Designing a nanobody against thioredoxin

How does a binder grip a surface built largely from loops, where nonpolar side chains and exposed backbone lie beside charged groups? It has to cover the oily parts while offering partners to the polar atoms it takes away from water. This is the problem posed by the target, a thioredoxin from the Bacteroidota/Chlorobiota group. All structures and outcomes here are computed, and none was measured in an experiment.

Target sequence: MATSVNETYSEIINGTTPVLVDFSAEWCGPCKMMAPILKELHGMLGSAVRILKIDVDRNPKLAAQYNISGVPTLILFQSGKVLWRQSGVMPANQLVKVIKQHAVLAA

Starting nanobody (VHH): QVQLVETGGGLVQAGGSLRLSCAASGNIGGITNFGWFRQAPGKQRELVAAIIGGVEIRYADSVKGRFTISRDNTKGSVYLQMNSLKPEDTAVYYCAALRLLTGGLSKRYWGRGTQVTVSS

This is the structural model for those sequences.
Amino acid sequence: MATSVNETYSEIINGTTPVLVDFSAEWCGPCKMMAPILKELHGMLGSAVRILKIDVDRNPKLAAQYNISGVPTLILFQSGKVLWRQSGVMPANQLVKVIKQHAVLAA
Amino acid sequence: QVQLVETGGGLVQAGGSLRLSCAASGNIGGITNFGWFRQAPGKQRELVAAIIGGVEIRYADSVKGRFTISRDNTKGSVYLQMNSLKPEDTAVYYCAALRLLTGGLSKRYWGRGTQVTVSS
């Protein structure tokens, strides 16, 4: 169902639906490549995964918490746990494989 | 490995102008993007202007037509010309750089910042 605009970051990553977080920056060329990839991923998985984008320049404390040293960095969460992470650009078909391998998807 | 030093900040009356300079030194090979950010007290840091890949220039909507970013490639310096300054432009201004790494990864470097204060 629709995402609540009042949900906190913490509430989202602690939920049972897997969350892929894209840590990015507005002025980062490779980060721009992730936008169409994540749109494609959403088309493939729909509501089985939530996709968030966090601007590391606007959110330095959160970036520091996860030791984000480069952008883009992708982190997969489910039920408050980091299941997988990788820095750099990754295509949608590989992200589907990663999500299916590491997370429990709803039927 | 990359040092960024901002100069040119100060106090100016509304309607006035300032020019900020950023000197980049150290291992500057692979730097593809330069930018100016600002942070006012109690607010998030925001992008003001950027040169991306040496060809694309972006501005925050709030500064378009008033601010101009430029670069002297021979000196490795980046500038921000700030005209028609308003009290809401008051902030610490940071120079920043992006180095492109392998695998489509970018690393950010930050200067220490310079204070700009615009009085009404």

Residues are numbered sequentially along each chain, without an antibody numbering scheme. At the start, binder N33, F37, A50, I52, A96 and L98 surround target W27. The binder's CDR3 loop reaches target P30, V71 and V89, and its R108 forms a salt bridge with target D57. Each variant is made from the best design so far, called the parent, and compared with it. All changes are in the binder.

Problem: G35 in CDR1 only grazes target W27. What does G35→N do?

Solution: Predicted binding is much weaker, and the starting design remains the parent. The variant has no reliably modelled pose, so its contacts cannot explain the loss. One possibility is that a site occupied by glycine has no room for an amide side chain.

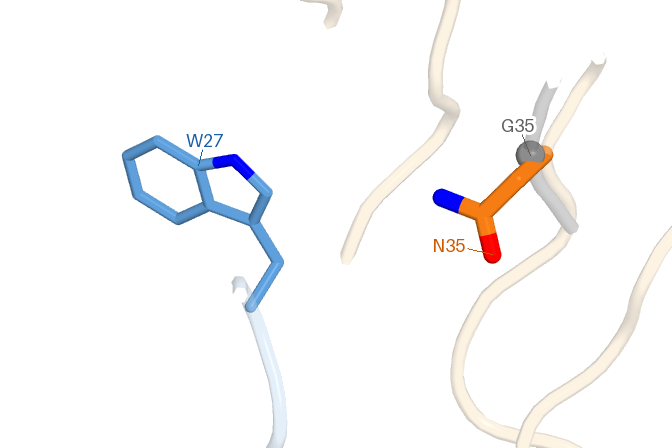
G35→N near target W27, with the old residue in gray, the new one in orange and the target in blue. In every panel, a dashed line is a polar contact in that particular model; the text counts only contacts that most of the models share.

Problem: Binder R58 in CDR2 hydrogen-bonds to the backbone of target E26 but lies near the like charge of target K32. How does R58→S fare?

Solution: Predicted affinity is essentially unchanged, and the parent is kept. Serine makes no lasting contact with the target. Relief of the repulsion may roughly offset the lost hydrogen bond, or neither may matter much.

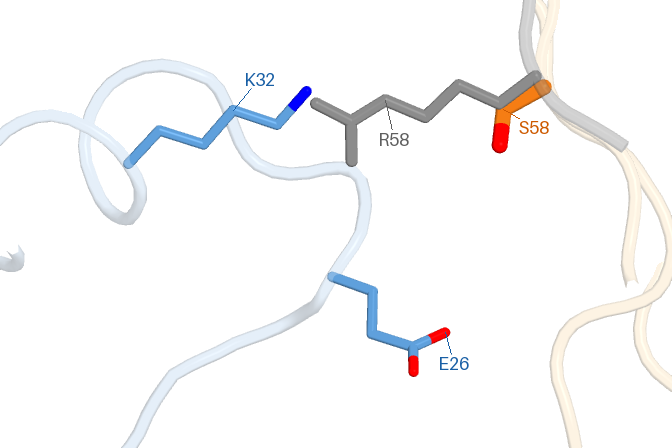
R58→S with target E26 and K32.

Problem: S106 in CDR3 shares a backbone-to-backbone hydrogen bond with target V71. What follows from S106→Q?

Solution: The change is predicted to weaken binding and is dropped. No dependable pose emerges. A backbone bond draws the chains close together, which may leave little space for a side chain larger than serine.

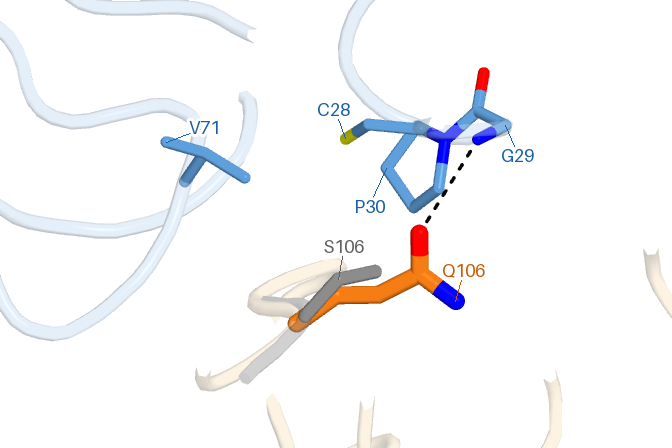
S106→Q with target C28, G29, P30 and V71.

Problem: L98 in CDR3 rests against target W27 and C28. What is the effect of L98→V?

Solution: Predicted affinity is far lower, so leucine stays. The complex cannot be modelled with confidence. Valine is also nonpolar, but it is shorter and branches nearer the backbone, so it probably cannot reproduce leucine's fit.

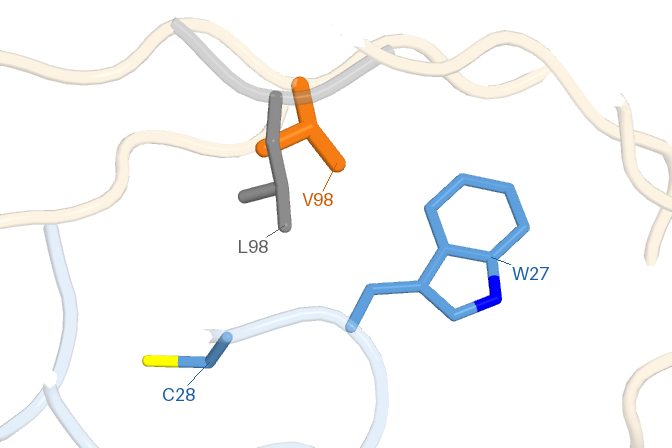
L98→V with target W27 and C28.

Problem: G104 in CDR3 makes only glancing contact with target P30, V71, P72, G88 and V89. What happens with G104→T?

Solution: Predicted binding is much stronger, and this variant becomes the parent. T104 lies against target V89 and hydrogen-bonds to it backbone to backbone, taking over that role from binder G103. Binder R45, L105 and K107 gain contacts with target P60, G88 and S69, respectively. The salt bridge from binder E56 to target K32 is lost, as is the bond from binder R58 to target E26. Replacing a flexible glycine probably settles the loop and buries more surface, outweighing these polar losses.

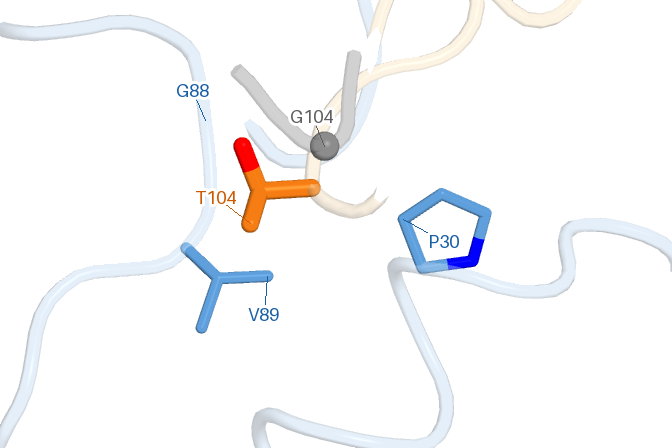
G104→T with target P30, G88 and V89.

Problem: F34 in CDR1 scarcely reaches target W27, while binder S106 bonds to the backbone of target V71. How does F34→M/S106→Y compare with the parent?

Solution: The pair is predicted to impair binding severely and is discarded. M34 remains marginal to the interface. Y106 keeps the backbone bond and meets target P30, but binder L100 loses P30, T104 loses its bond to target V89, and L105 loses target G88. The tyrosine may displace its loop neighbors, though this variant cannot separate the two changes.

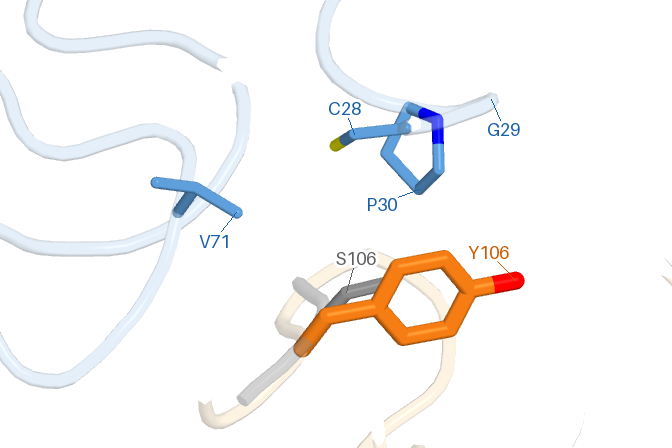
S106→Y with target C28, G29, P30 and V71.

Problem: Binder F34 brushes target W27, and L100 in CDR3 leans on target P30. What does F34→Y/L100→Y do?

Solution: Predicted binding is much weaker, and neither change is kept. Each tyrosine touches what its predecessor did. Binder Q44 and L47 gain contacts with target N59 and E26, while binder R45, K107 and R108 lose theirs with target P60, S69 and I68, respectively. This suggests a shifted fit but does not show which change is responsible.

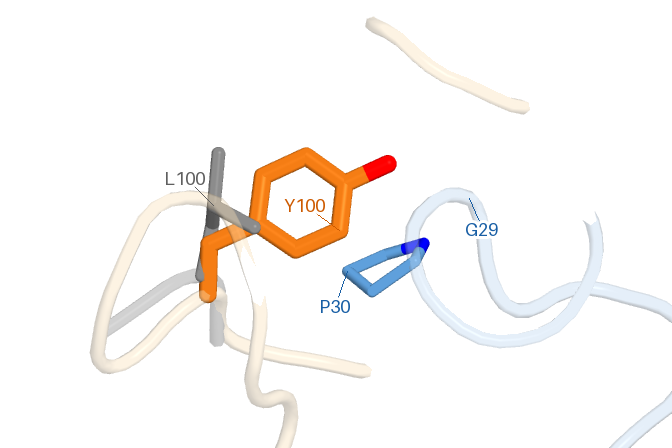
L100→Y with target G29 and P30.

Problem: G103 in CDR3 lies just within reach of target P30 and M33. What comes of G103→P?

Solution: The change is predicted to stabilize the complex and joins T104 in the new parent. Proline touches the same residues just as lightly, so contacts do not explain the gain. Its ring restricts the backbone and may hold the loop nearer its bound shape.

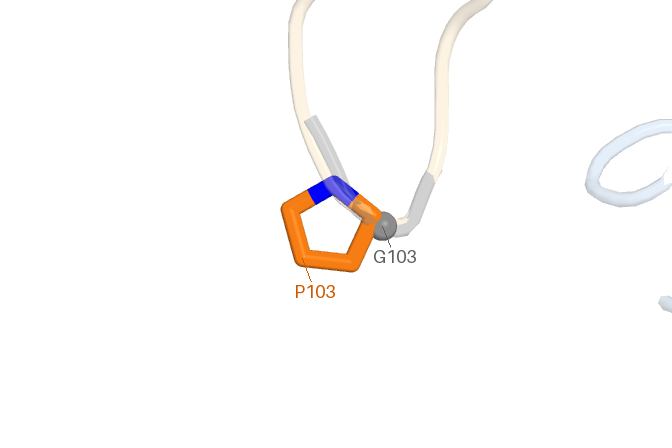
G103→P, with no target residue near enough to be drawn.

Problem: In this parent, binder S106 still pairs with the backbone of target V71. What does S106→Y do alone?

Solution: Predicted affinity is lower, and serine is retained. Y106 again keeps the bond and contacts target P30, while binder L100 again loses P30 and T104 its bond to target V89. Binder I52 also replaces A50 against target W27. Since the loop losses recur without F34→M, bulk at position 106 is their likely cause.

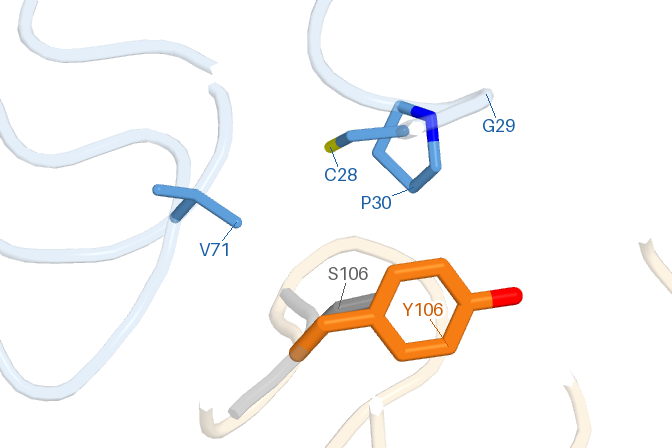
S106→Y with target C28, G29, P30 and V71.

Problem: I52 in CDR2 now only skims target W27, while L105 in CDR3 lies across target G70, V71, S87 and G88. How does I52→V/L105→V fare?

Solution: Together they are predicted to weaken binding greatly, and the parent stands. V52 has no persistent target contact, and V105 keeps only target G70 and S87. Hydrogen bonds from binder T104 to target V89 and from binder R108 to target I68 also disappear. The shorter side chains probably leave gaps, although the share of each is unknown.

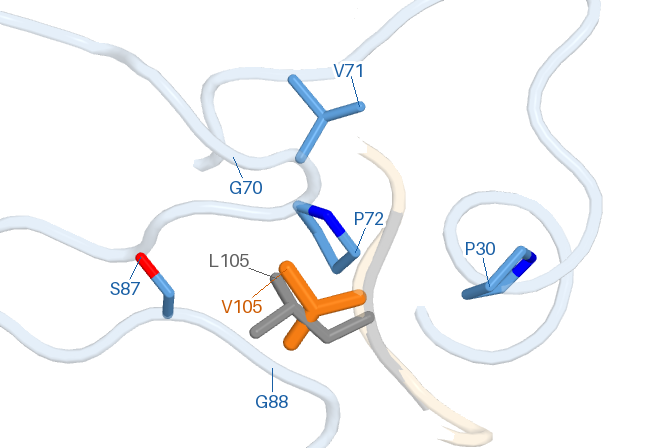
L105→V with target P30, G70, V71, P72, S87 and G88.

Problem: Binder L98 sits against target W27 and C28. What results from L98→F?

Solution: Predicted binding is far weaker, and the change is rejected. F98 keeps both contacts and adds target A25 and V71, but binder R45 loses target D57 and P60, and binder A50 loses target W27. The ring seems to fit less well than leucine and to push other parts of the interface apart. More contacts at one position need not make a better complex.

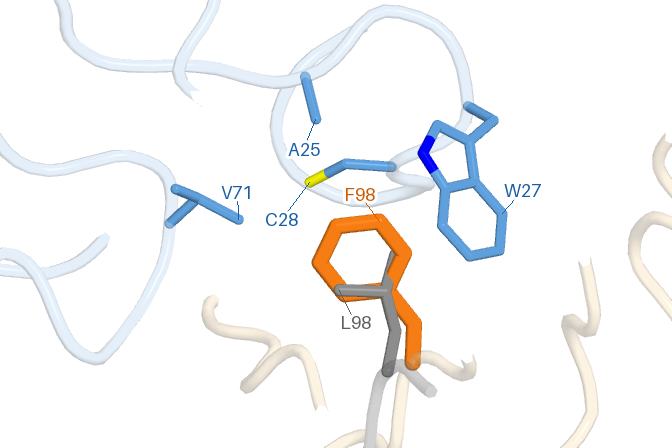
L98→F with target A25, W27, C28 and V71.

Problem: R108 in CDR3 forms a salt bridge with target D57, lies along target V56, S69 and V71, and hydrogen-bonds to the backbone of target I68 and S69. What does R108→S do?

Solution: It is predicted to destabilize the complex markedly, so arginine stays. S108 retains only the backbone-to-backbone bond with target S69, and binder R45 loses its bond to target D57. The site probably needs both arginine's positive tip and its long stem, and serine supplies neither.

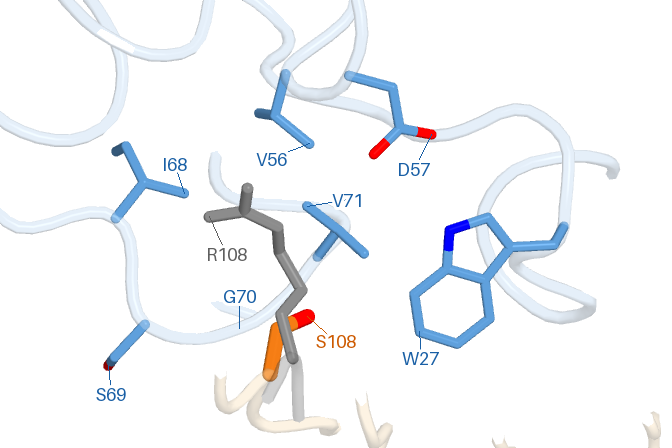
R108→S with target W27, V56, D57, I68, S69, G70 and V71.

Problem: Binder L98 contacts target W27 and C28, and binder L105 covers target G70, V71, S87 and G88. What is the effect of L98→Y/L105→F?

Solution: Predicted affinity is much lower, and both leucines remain. Y98 gives up target C28, adds A25 and V71, and hydrogen-bonds to D57, while F105 adds target P72. However, binder R45 loses its bond to target D57, and binder R108 loses its bond to target I68 and its packing against S69. Either ring, or both, may crowd these neighboring interactions.

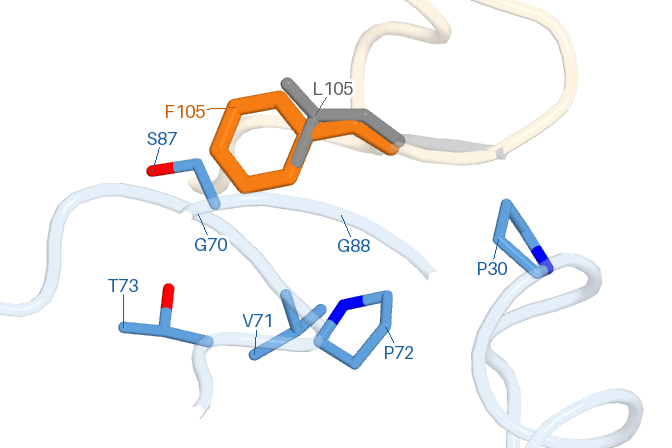
L105→F with target G70, V71, P72, T73, S87 and G88.

Problem: With binder L98 still resting on target W27 and C28, how does L98→T fare?

Solution: The change is predicted to impair binding greatly and is set aside. T98 hardly reaches target W27, binder A96 loses W27, and binder R108 leaves target V56 and gains a bond to target E26. Threonine, shaped like valine but more polar, probably underfills this nonpolar space.

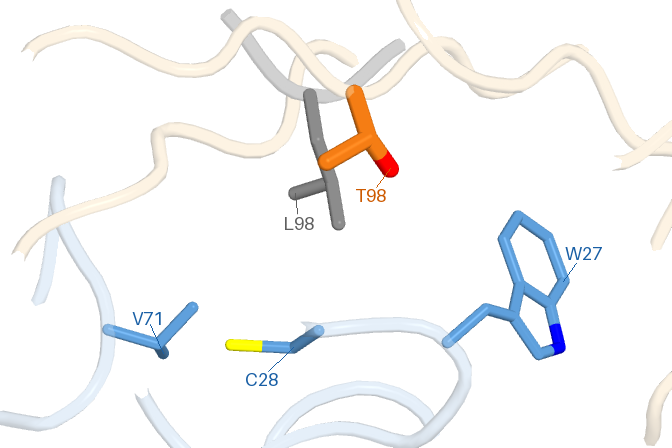
L98→T with target W27, C28 and V71.

Problem: Binder F34 lightly touches target W27, while binder T104 lies against target V89 and bonds to its backbone. What happens with F34→M/T104→Y?

Solution: The pair is predicted to improve binding, and both changes are carried forward. Y104 preserves the interactions with target V89 and extends to target M33. M34 still only grazes target W27, against which binder I52 now packs. Covering the target's methionine with an aromatic ring is a plausible source of the gain, but neither change is tested alone.

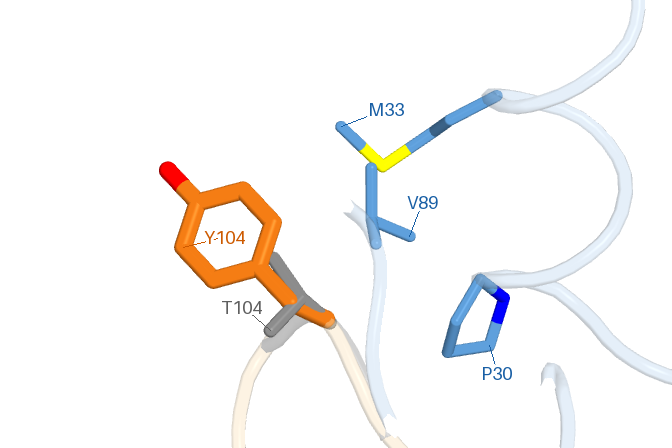
T104→Y with target P30, M33 and V89.

Problem: A96 in CDR3 contacts target W27, and binder L98 contacts both W27 and C28. What does A96→Y/L98→E do?

Solution: Predicted binding is far weaker, and the parent is kept. Y96 finds no stable target contact, and E98 holds only target C28. Binder N33 and F37 no longer pack against target W27, although binder L47 now does. A bulky ring and a charge that is costly to bury could each disrupt the pocket around this tryptophan.

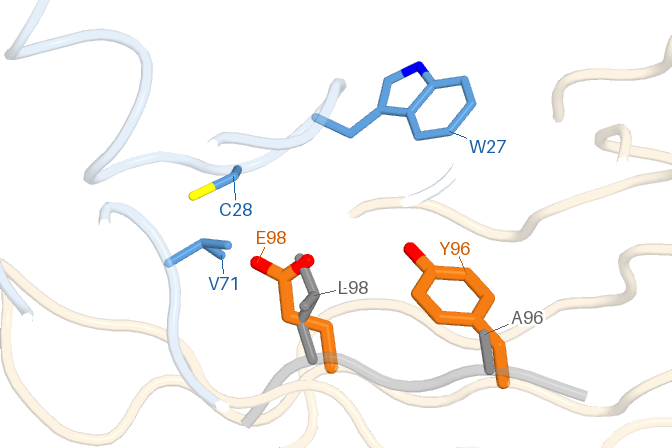
A96→Y/L98→E with target W27, C28 and V71.

The best design overall is the F34→M/T104→Y variant, which differs from the start by F34→M/G103→P/G104→Y. Its interface is modelled with confidence, and its predicted binding is much stronger than that of the starting nanobody.

Final sequence: QVQLVETGGGLVQAGGSLRLSCAASGNIGGITNMGWFRQAPGKQRELVAAIIGGVEIRYADSVKGRFTISRDNTKGSVYLQMNSLKPEDTAVYYCAALRLLTPYLSKRYWGRGTQVTVSS

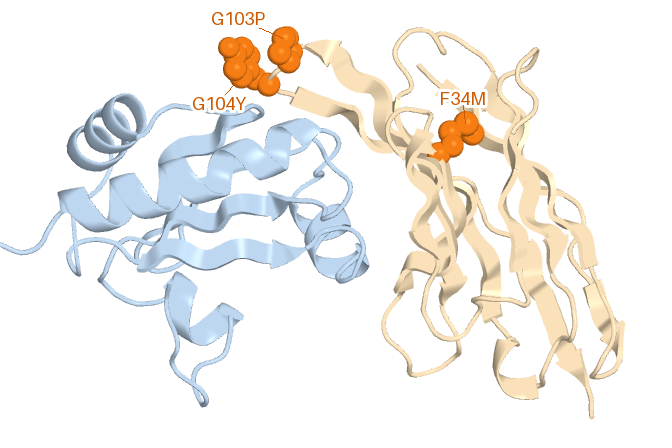
The whole final complex, with the target in pale blue, the binder in pale orange and the side chains that differ from the start as orange spheres.

The predictions favor a binder that encloses target W27 in a snug, mostly nonpolar pocket made of N33, F37, A50, I52, A96 and L98. Leucine suits position 98 better than the shorter or aromatic residues tried alone there. Around target D57, they favor a long, positive arginine at binder position 108, supported by the framework residues Q44, R45 and W110. The polar contacts of binder E56 and R58 appear dispensable.

Along CDR3, the favored pattern is proline at 103, a side chain at 104 that covers target V89, such as threonine or tyrosine, leucine at 105 and a small serine at 106. The backbones of 104 and 106 should stay bonded to target V89 and V71. The predictions argue against replacing binder G35 with asparagine, enlarging position 106, shortening R108, or adding bulk that gains a local contact at the cost of established ones nearby.